The surface this nanobody covers is mostly helical, with leucines, a tyrosine and a methionine lying alongside charged arginine and glutamate side chains. It belongs to the target, a cyclic nucleotide-binding domain-containing protein from Hymenobacteraceae.

Target sequence: MNPKYEFLKTVKPFNLLPDEVLQGIAELLEEVHYPKEQILYLQNESKLRGVDLIVQGEYEVFFYDSEQNKRLAATYGGGYCYGGTSILLNRRRSFRTVICRKGTLVYTLHRKEFLALCRTYEAFLHYFTAEYGRRMLNEEYATL

Starting nanobody: EVQLVESGGGLVQAGGSLRLSCVASGITIENNIMAWYRQPPGNERDWVATIMEDMTAYADSVKGRFTVSRDNAKNTLYLQMNSLEPEDTATYYCWDMTNNIWGQGTLVTVSS

Predicted starting complex, target first:
Amino acid sequence: MNPKYEFLKTVKPFNLLPDEVLQGIAELLEEVHYPKEQILYLQNESKLRGVDLIVQGEYEVFFYDSEQNKRLAATYGGGYCYGGTSILLNRRRSFRTVICRKGTLVYTLHRKEFLALCRTYEAFLHYFTAEYGRRMLNEEYATL
Amino acid sequence: EVQLVESGGGLVQAGGSLRLSCVASGITIENNIMAWYRQPPGNERDWVATIMEDMTAYADSVKGRFTVSRDNAKNTLYLQMNSLEPEDTATYYCWDMTNNIWGQGTLVTVSS
């Protein structure tokens, strides 16, 4: 029983892919453990190397607006796939600062492999482009 | 100056066809993720179609009736709309998702 494979079956949009594809993806996941609370990505500085699938723990996502006020954008827990839109749109720098809580565990899928999935599976591509569309139309990016 | 300009909208009877164009200037759209959205009167803007390289995707409500395509030599995105229904009445917007640039929209009115 492969715990990475079993986890992928619970994560959108990976759960839309055939089982044999998920087994292959599971072999490509890098396991990363953050024993302490720490900054993972800095607004306007960090480049994401892949998508982070949160296994346990939490990402706190915020940004500083044009007046340098801290604005909470989101908090994500287990089962969330972070960073897919940024990679799909080939963003050079993160729009957000991300801090993880103590004891956070993630599986990271490298950007090349993530993009290959977007190019192969219509439902996978649609998931991330629709998510981006919802955020942009709901004015959550008004300060960008 | 970077802009997207839609054209080809108008009044058409149900069952008819229209082709919308979105001409890009100041950017090249060939390798970009491009989409069509529409805003029916009094409603929110809804997704219609997306194109990335050779991959296309369509909303269920338009699948089989609408076709998104592009002509890279003319730097133009198209939406071919066939078998139009009154529910297709909306302002149609071209979106360069890669650069986050929207067009101004073109109105399509489908009469019964």

Residues are numbered sequentially along each chain, not by an antibody scheme. Every structure and every shift in binding described here is computed, and none has been checked by experiment. Each design is made from, and compared with, the best one so far, called the parent sequence.

What does T98E do in the nanobody's CDR3 loop?

Prediction: The modelled interface deteriorates. T98 only grazes target L89 and R91. Glutamate might seem a natural partner for that arginine, but the design cannot be placed reliably on the target, so the cause stays open.

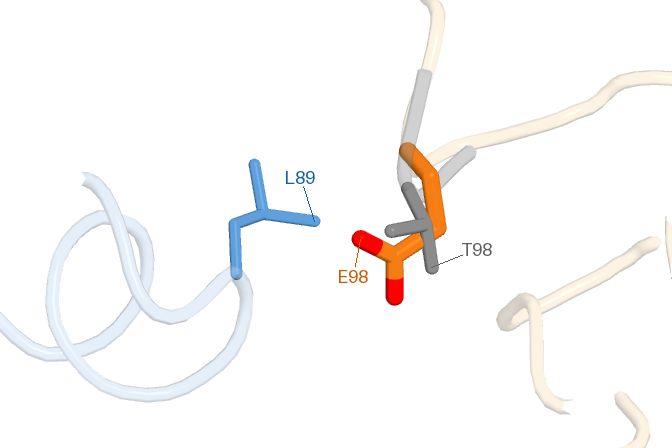
T98E beside target L89, with the old side chain gray, the new one orange and the target blue. The close-ups each come from a single predicted structure, whose polar contacts are dashed; the text counts only contacts that most of the models share.

What happens with M97W, also in CDR3?

Prediction: The change is computed to be strongly unfavorable. M97 rests against target T129 and Y132, and with tryptophan no dependable binding mode emerges. A rigid double ring may not fit where flexible methionine does.

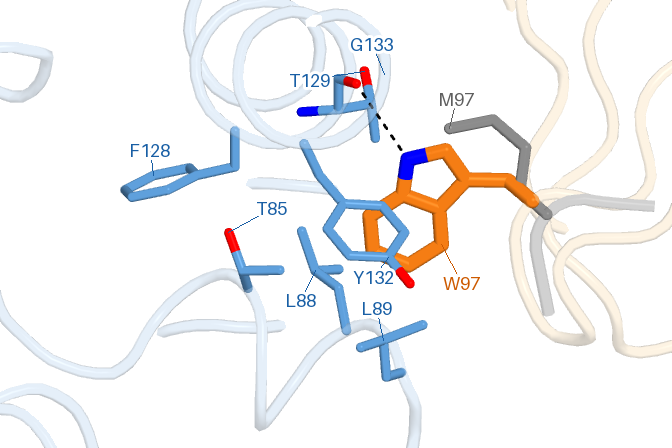
M97W among target residues including L88, L89, T129 and Y132.

How does N100D in the same loop fare?

Prediction: The modelled interface deteriorates sharply. N100 just brushes target Y132 and M136, yet aspartate leaves the nanobody's position uncertain. The two side chains are similar in size, which suggests that a negative charge is costly beside these largely nonpolar residues.

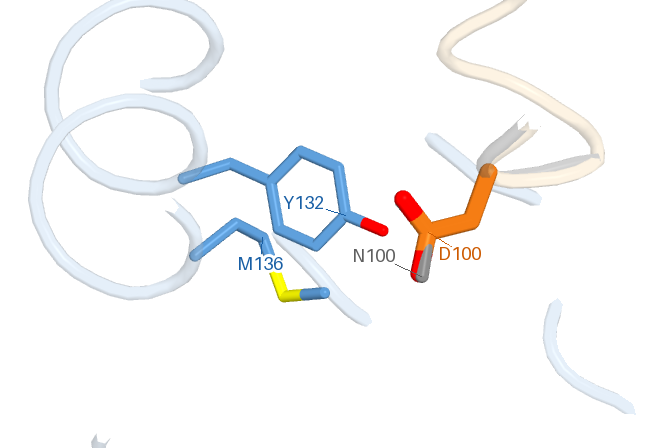
N100D, overlaid on the parent's pose, near target Y132 and M136.

What if I33D in CDR1 is combined with M55A in CDR2?

Prediction: Together they are computed to be highly unfavorable. In the parent sequence, I33 lies against target L88, and M55 against target R119, E122 and L125; the new design has no trustworthy pose. Placing a charge beside leucine is a plausible penalty, though this design alone cannot separate the changes.

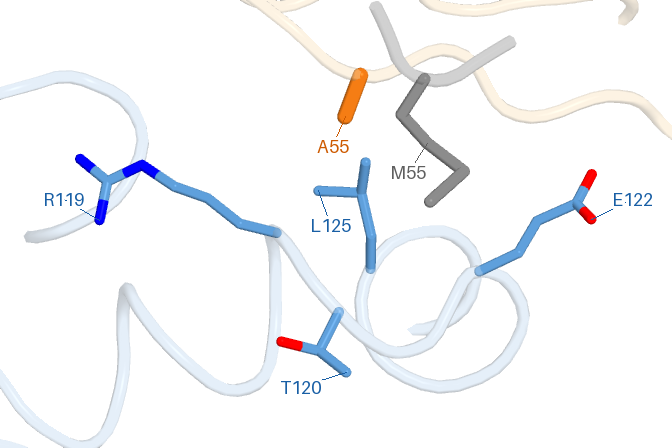
M55A with target R119, T120, E122 and L125.

What follows from N31G and I33V, both in CDR1?

Prediction: The modelled interface improves, and this design becomes the parent sequence. Position 31 makes no lasting contact before or after. Position 33 stays hydrophobic but shifts from target L88 to L89, while the nanobody's M52 gains target R119 and its M55 gains target T120. The loops may be settling differently, but neither change can be credited alone.

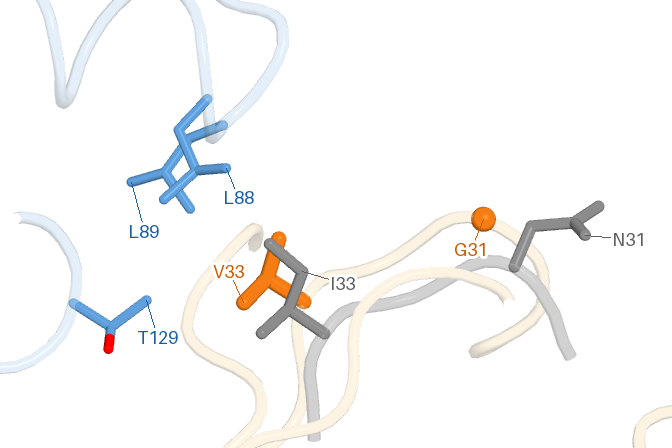
I33V and N31G with target L88, L89 and T129.

How do T50L and Y58F affect CDR2?

Prediction: The pair is computed to be unfavorable. Local contacts persist: position 50 still meets target L125 and T129, and position 58 keeps its backbone hydrogen bond to target E122. Elsewhere, M97 gains a backbone hydrogen bond to target Y132, but M52 loses target R119 and L125, and E53 stops packing against that arginine. Those losses may outweigh the gain.

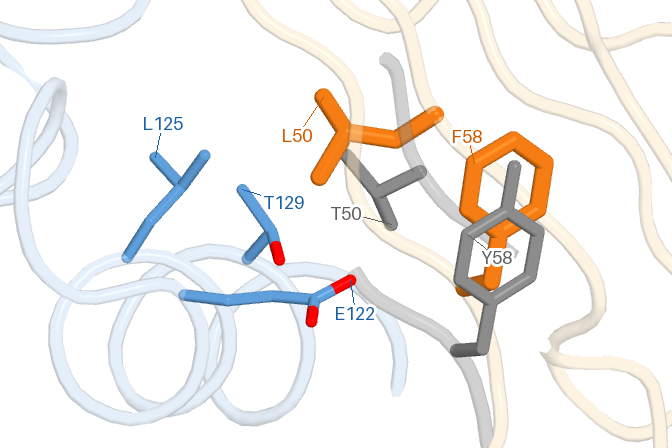
T50L and Y58F with target E122, L125 and T129.

What about M52Q in CDR2 with N100T in CDR3?

Prediction: The modelled interface deteriorates greatly. M52 nestles among target L88, R119 and L125, whereas N100 only skims target Y132 and M136. With both replaced, no reliable complex is found. A polar amide between leucines is one possible cause, though N100T may contribute.

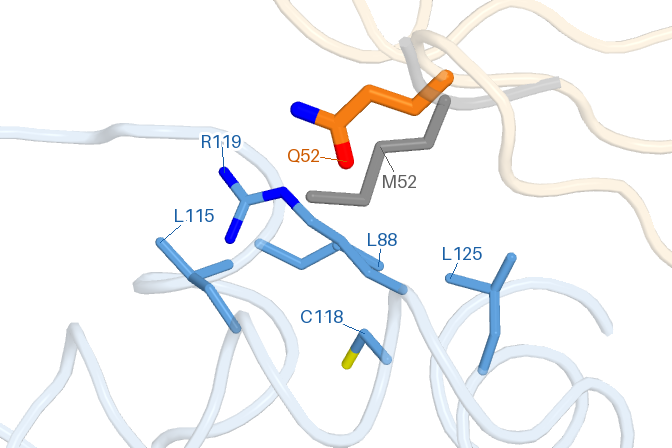
M52Q with target L88, L115, C118, R119 and L125.

What does M97V, a shorter side chain in CDR3, bring?

Prediction: Valine is computed to be very unfavorable. The methionine's contacts with target T129 and Y132 give way to an uncertain pose. Since tryptophan also fares badly, this site seems to need methionine's reach and flexibility as well as its hydrophobicity.

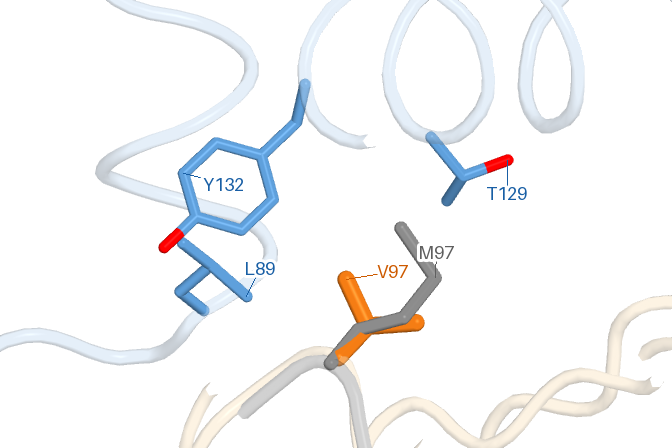
M97V with target L89, T129 and Y132.

What does M55A do by itself?

Prediction: The modelled interface improves greatly, and the change joins the parent sequence. M55 spreads over target R119, T120, Y121, E122 and L125, while alanine touches only R119. The shorter contact list does not itself explain the gain, but methionine may have crowded this surface. The result also points to I33D as the likelier problem in the earlier pair.

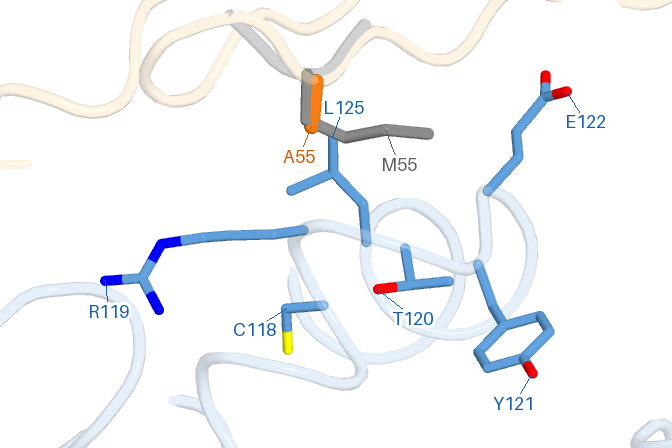
M55A with target C118 through E122, and L125.

How does CDR2 respond to D54E with A57V?

Prediction: This combination is computed to be markedly unfavorable. D54 has no stable target partner, and A57 sits against target E122, L125 and H126. Both side chains grow, but without a credible pose the contacts cannot show which change is responsible.

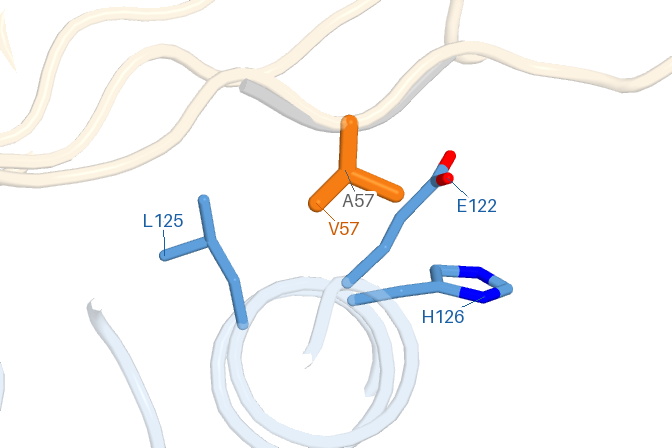
A57V, overlaid on the parent's pose, with target E122, L125 and H126.

What comes of E53W in CDR2?

Prediction: The modelled interface deteriorates. E53 both lies along target R119 and forms a salt bridge with it. Tryptophan keeps the packing but cannot pair with the charge. The nanobody's D54 takes up a salt bridge to that arginine, apparently without making up the difference.

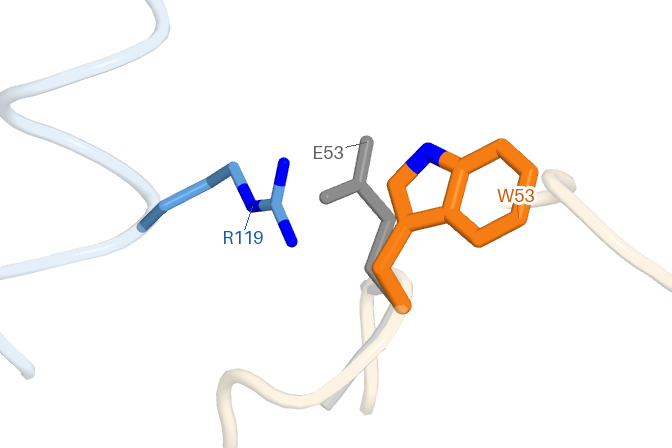
E53W beside target R119.

And Y58V, further along CDR2?

Prediction: The modelled interface is essentially unchanged, and the parent sequence keeps tyrosine. Either residue forms a backbone hydrogen bond to target E122, which probably explains why the side chain matters little.

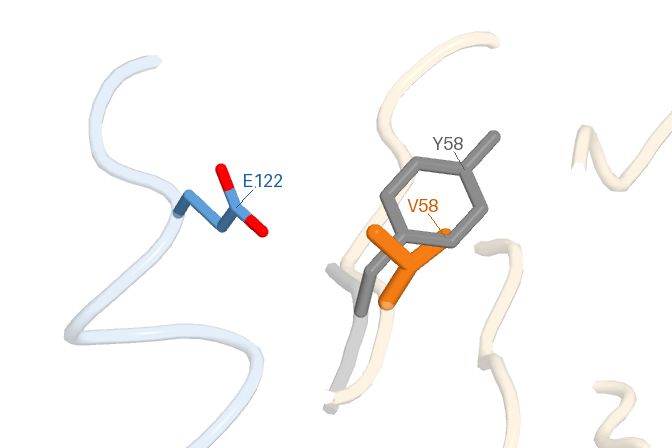
Y58V beside target E122.

What happens when M52Y accompanies A57V?

Prediction: The pair is computed to be favorable, and both enter the parent sequence. Y52 meets the same target residues as methionine did: L88, C118, R119 and L125. V57 keeps target H126 but loses E122 and L125. Target E122 also loses its hydrogen bond with the nanobody's Y58 and its salt bridge with the nanobody's K63. The aromatic ring may fill its site well enough to compensate, but neither change is tested alone.

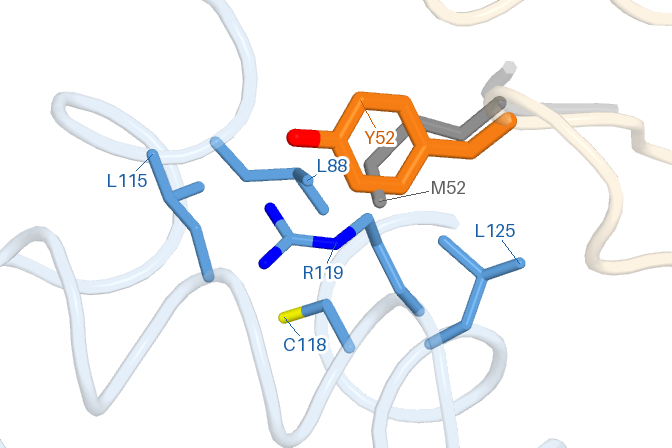
M52Y with target L88, L115, C118, R119 and L125.

What is the effect of V33H in CDR1?

Prediction: The modelled interface deteriorates severely. V33 leans on target L88 and L89, and histidine leaves no well-defined pose. Taken with the aspartate design, this suggests that the leucines prefer a compact, nonpolar neighbor.

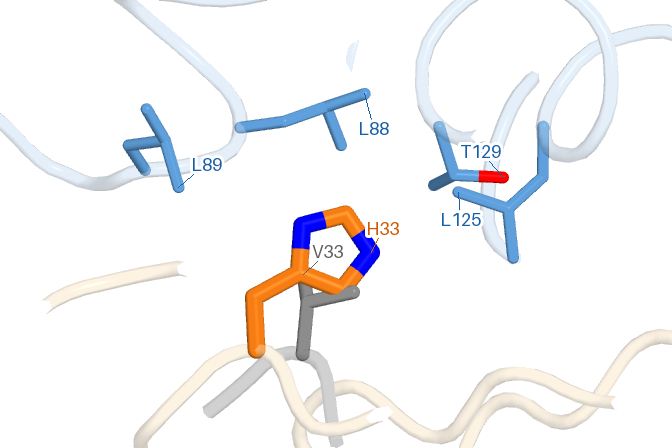
V33H with target L88, L89, L125 and T129.

How do A55Y in CDR2 and W95Y in CDR3 fare together?

Prediction: They are computed to be strongly unfavorable. A55 touches target R119, and W95 covers target Y132, G133 and M136; the new contacts cannot be assigned with confidence. Restored bulk at 55, a smaller ring at 95, or both could be responsible.

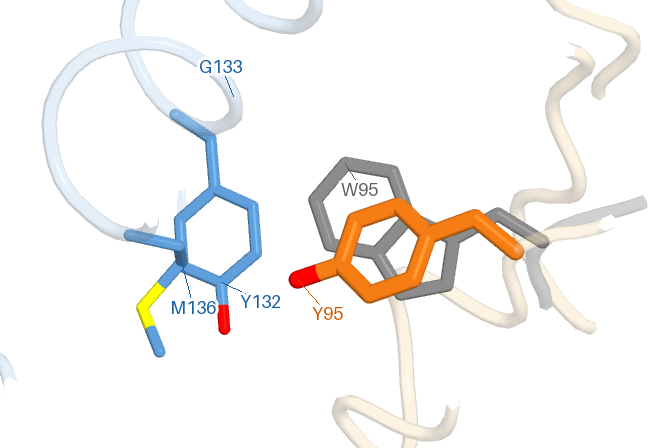
W95Y with target Y132, G133 and M136.

What does one more carbon do in CDR2, with V57I?

Prediction: The modelled interface holds about level, so the parent sequence retains valine. Isoleucine reaches target E122 and L125 as well as H126, but touching more residues brings no clear computed benefit.

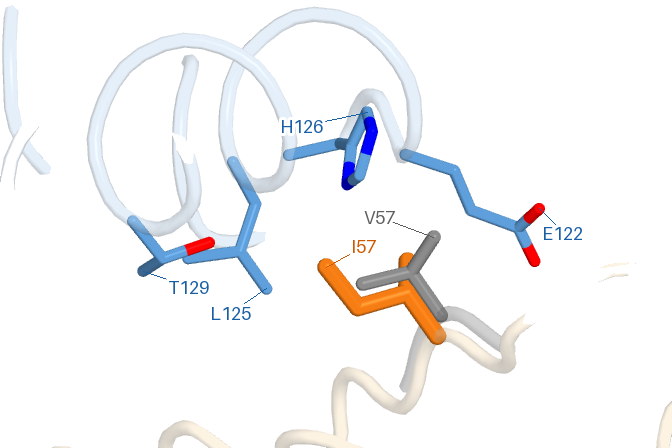
V57I with target E122, L125, H126 and T129.

What results from Y52D in CDR2 with N100W in CDR3?

Prediction: The modelled interface deteriorates steeply. Y52 fits against target L88, C118, R119 and L125, and N100 lightly contacts target Y132 and M136; the changed nanobody finds no convincing placement. Aspartate could forfeit nonpolar packing and tryptophan could crowd its neighbors, but their effects cannot be separated.

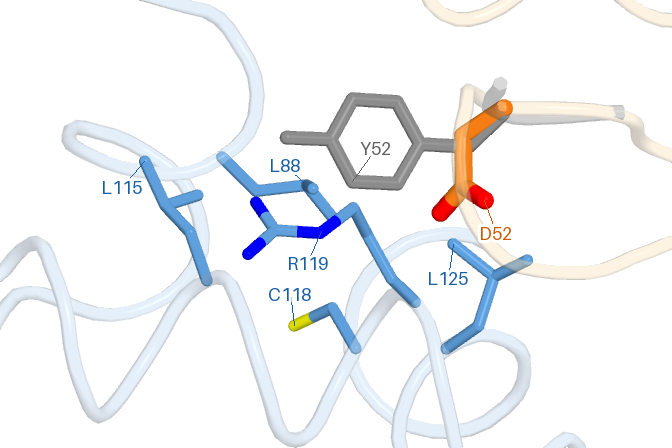
Y52D, overlaid on the parent's pose, with target L88, L115, C118, R119 and L125.

The best design overall carries N31G, I33V, M52Y, M55A and A57V. Its interface is predicted with confidence and is computed to be far more favorable than the starting one.

Final sequence: EVQLVESGGGLVQAGGSLRLSCVASGITIEGNVMAWYRQPPGNERDWVATIYEDATVYADSVKGRFTVSRDNAKNTLYLQMNSLEPEDTATYYCWDMTNNIWGQGTLVTVSS

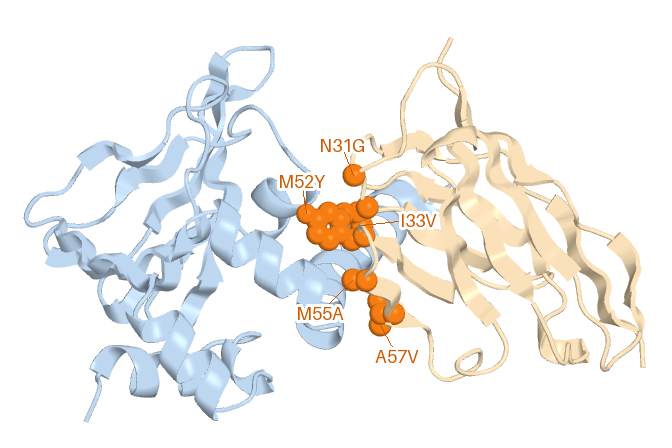
The final complex, with the target pale blue, the nanobody pale orange and side chains that differ from the start as orange spheres.

What does this target want from a binder?

The predictions favor nonpolar side chains of carefully matched size. In CDR1 and CDR2, that means valine at 33 against target L88 and L89, a large, mostly nonpolar residue such as tyrosine at 52 against target L88, C118, R119 and L125, and a small alanine at 55. Glutamate at 53 supplies a salt bridge to target R119, while valine and isoleucine serve about equally at 57, beside target H126.

In CDR3, they favor keeping flexible M97 against target T129 and Y132. The best design also retains W95 across target Y132, G133 and M136, and T98, which makes a backbone hydrogen bond to target R91. Framework residues, none of them varied, complete the modelled interface: Y37, R45 and W102 meet target L137, and W47 meets target H126.

The predictions argue against histidine at 33, tryptophan at 53, methionine at 55, tryptophan or valine at 97, and acidic residues at 98 or 100. Charge at 33 and glutamine or aspartate at 52 also look risky, although that evidence comes only from paired changes.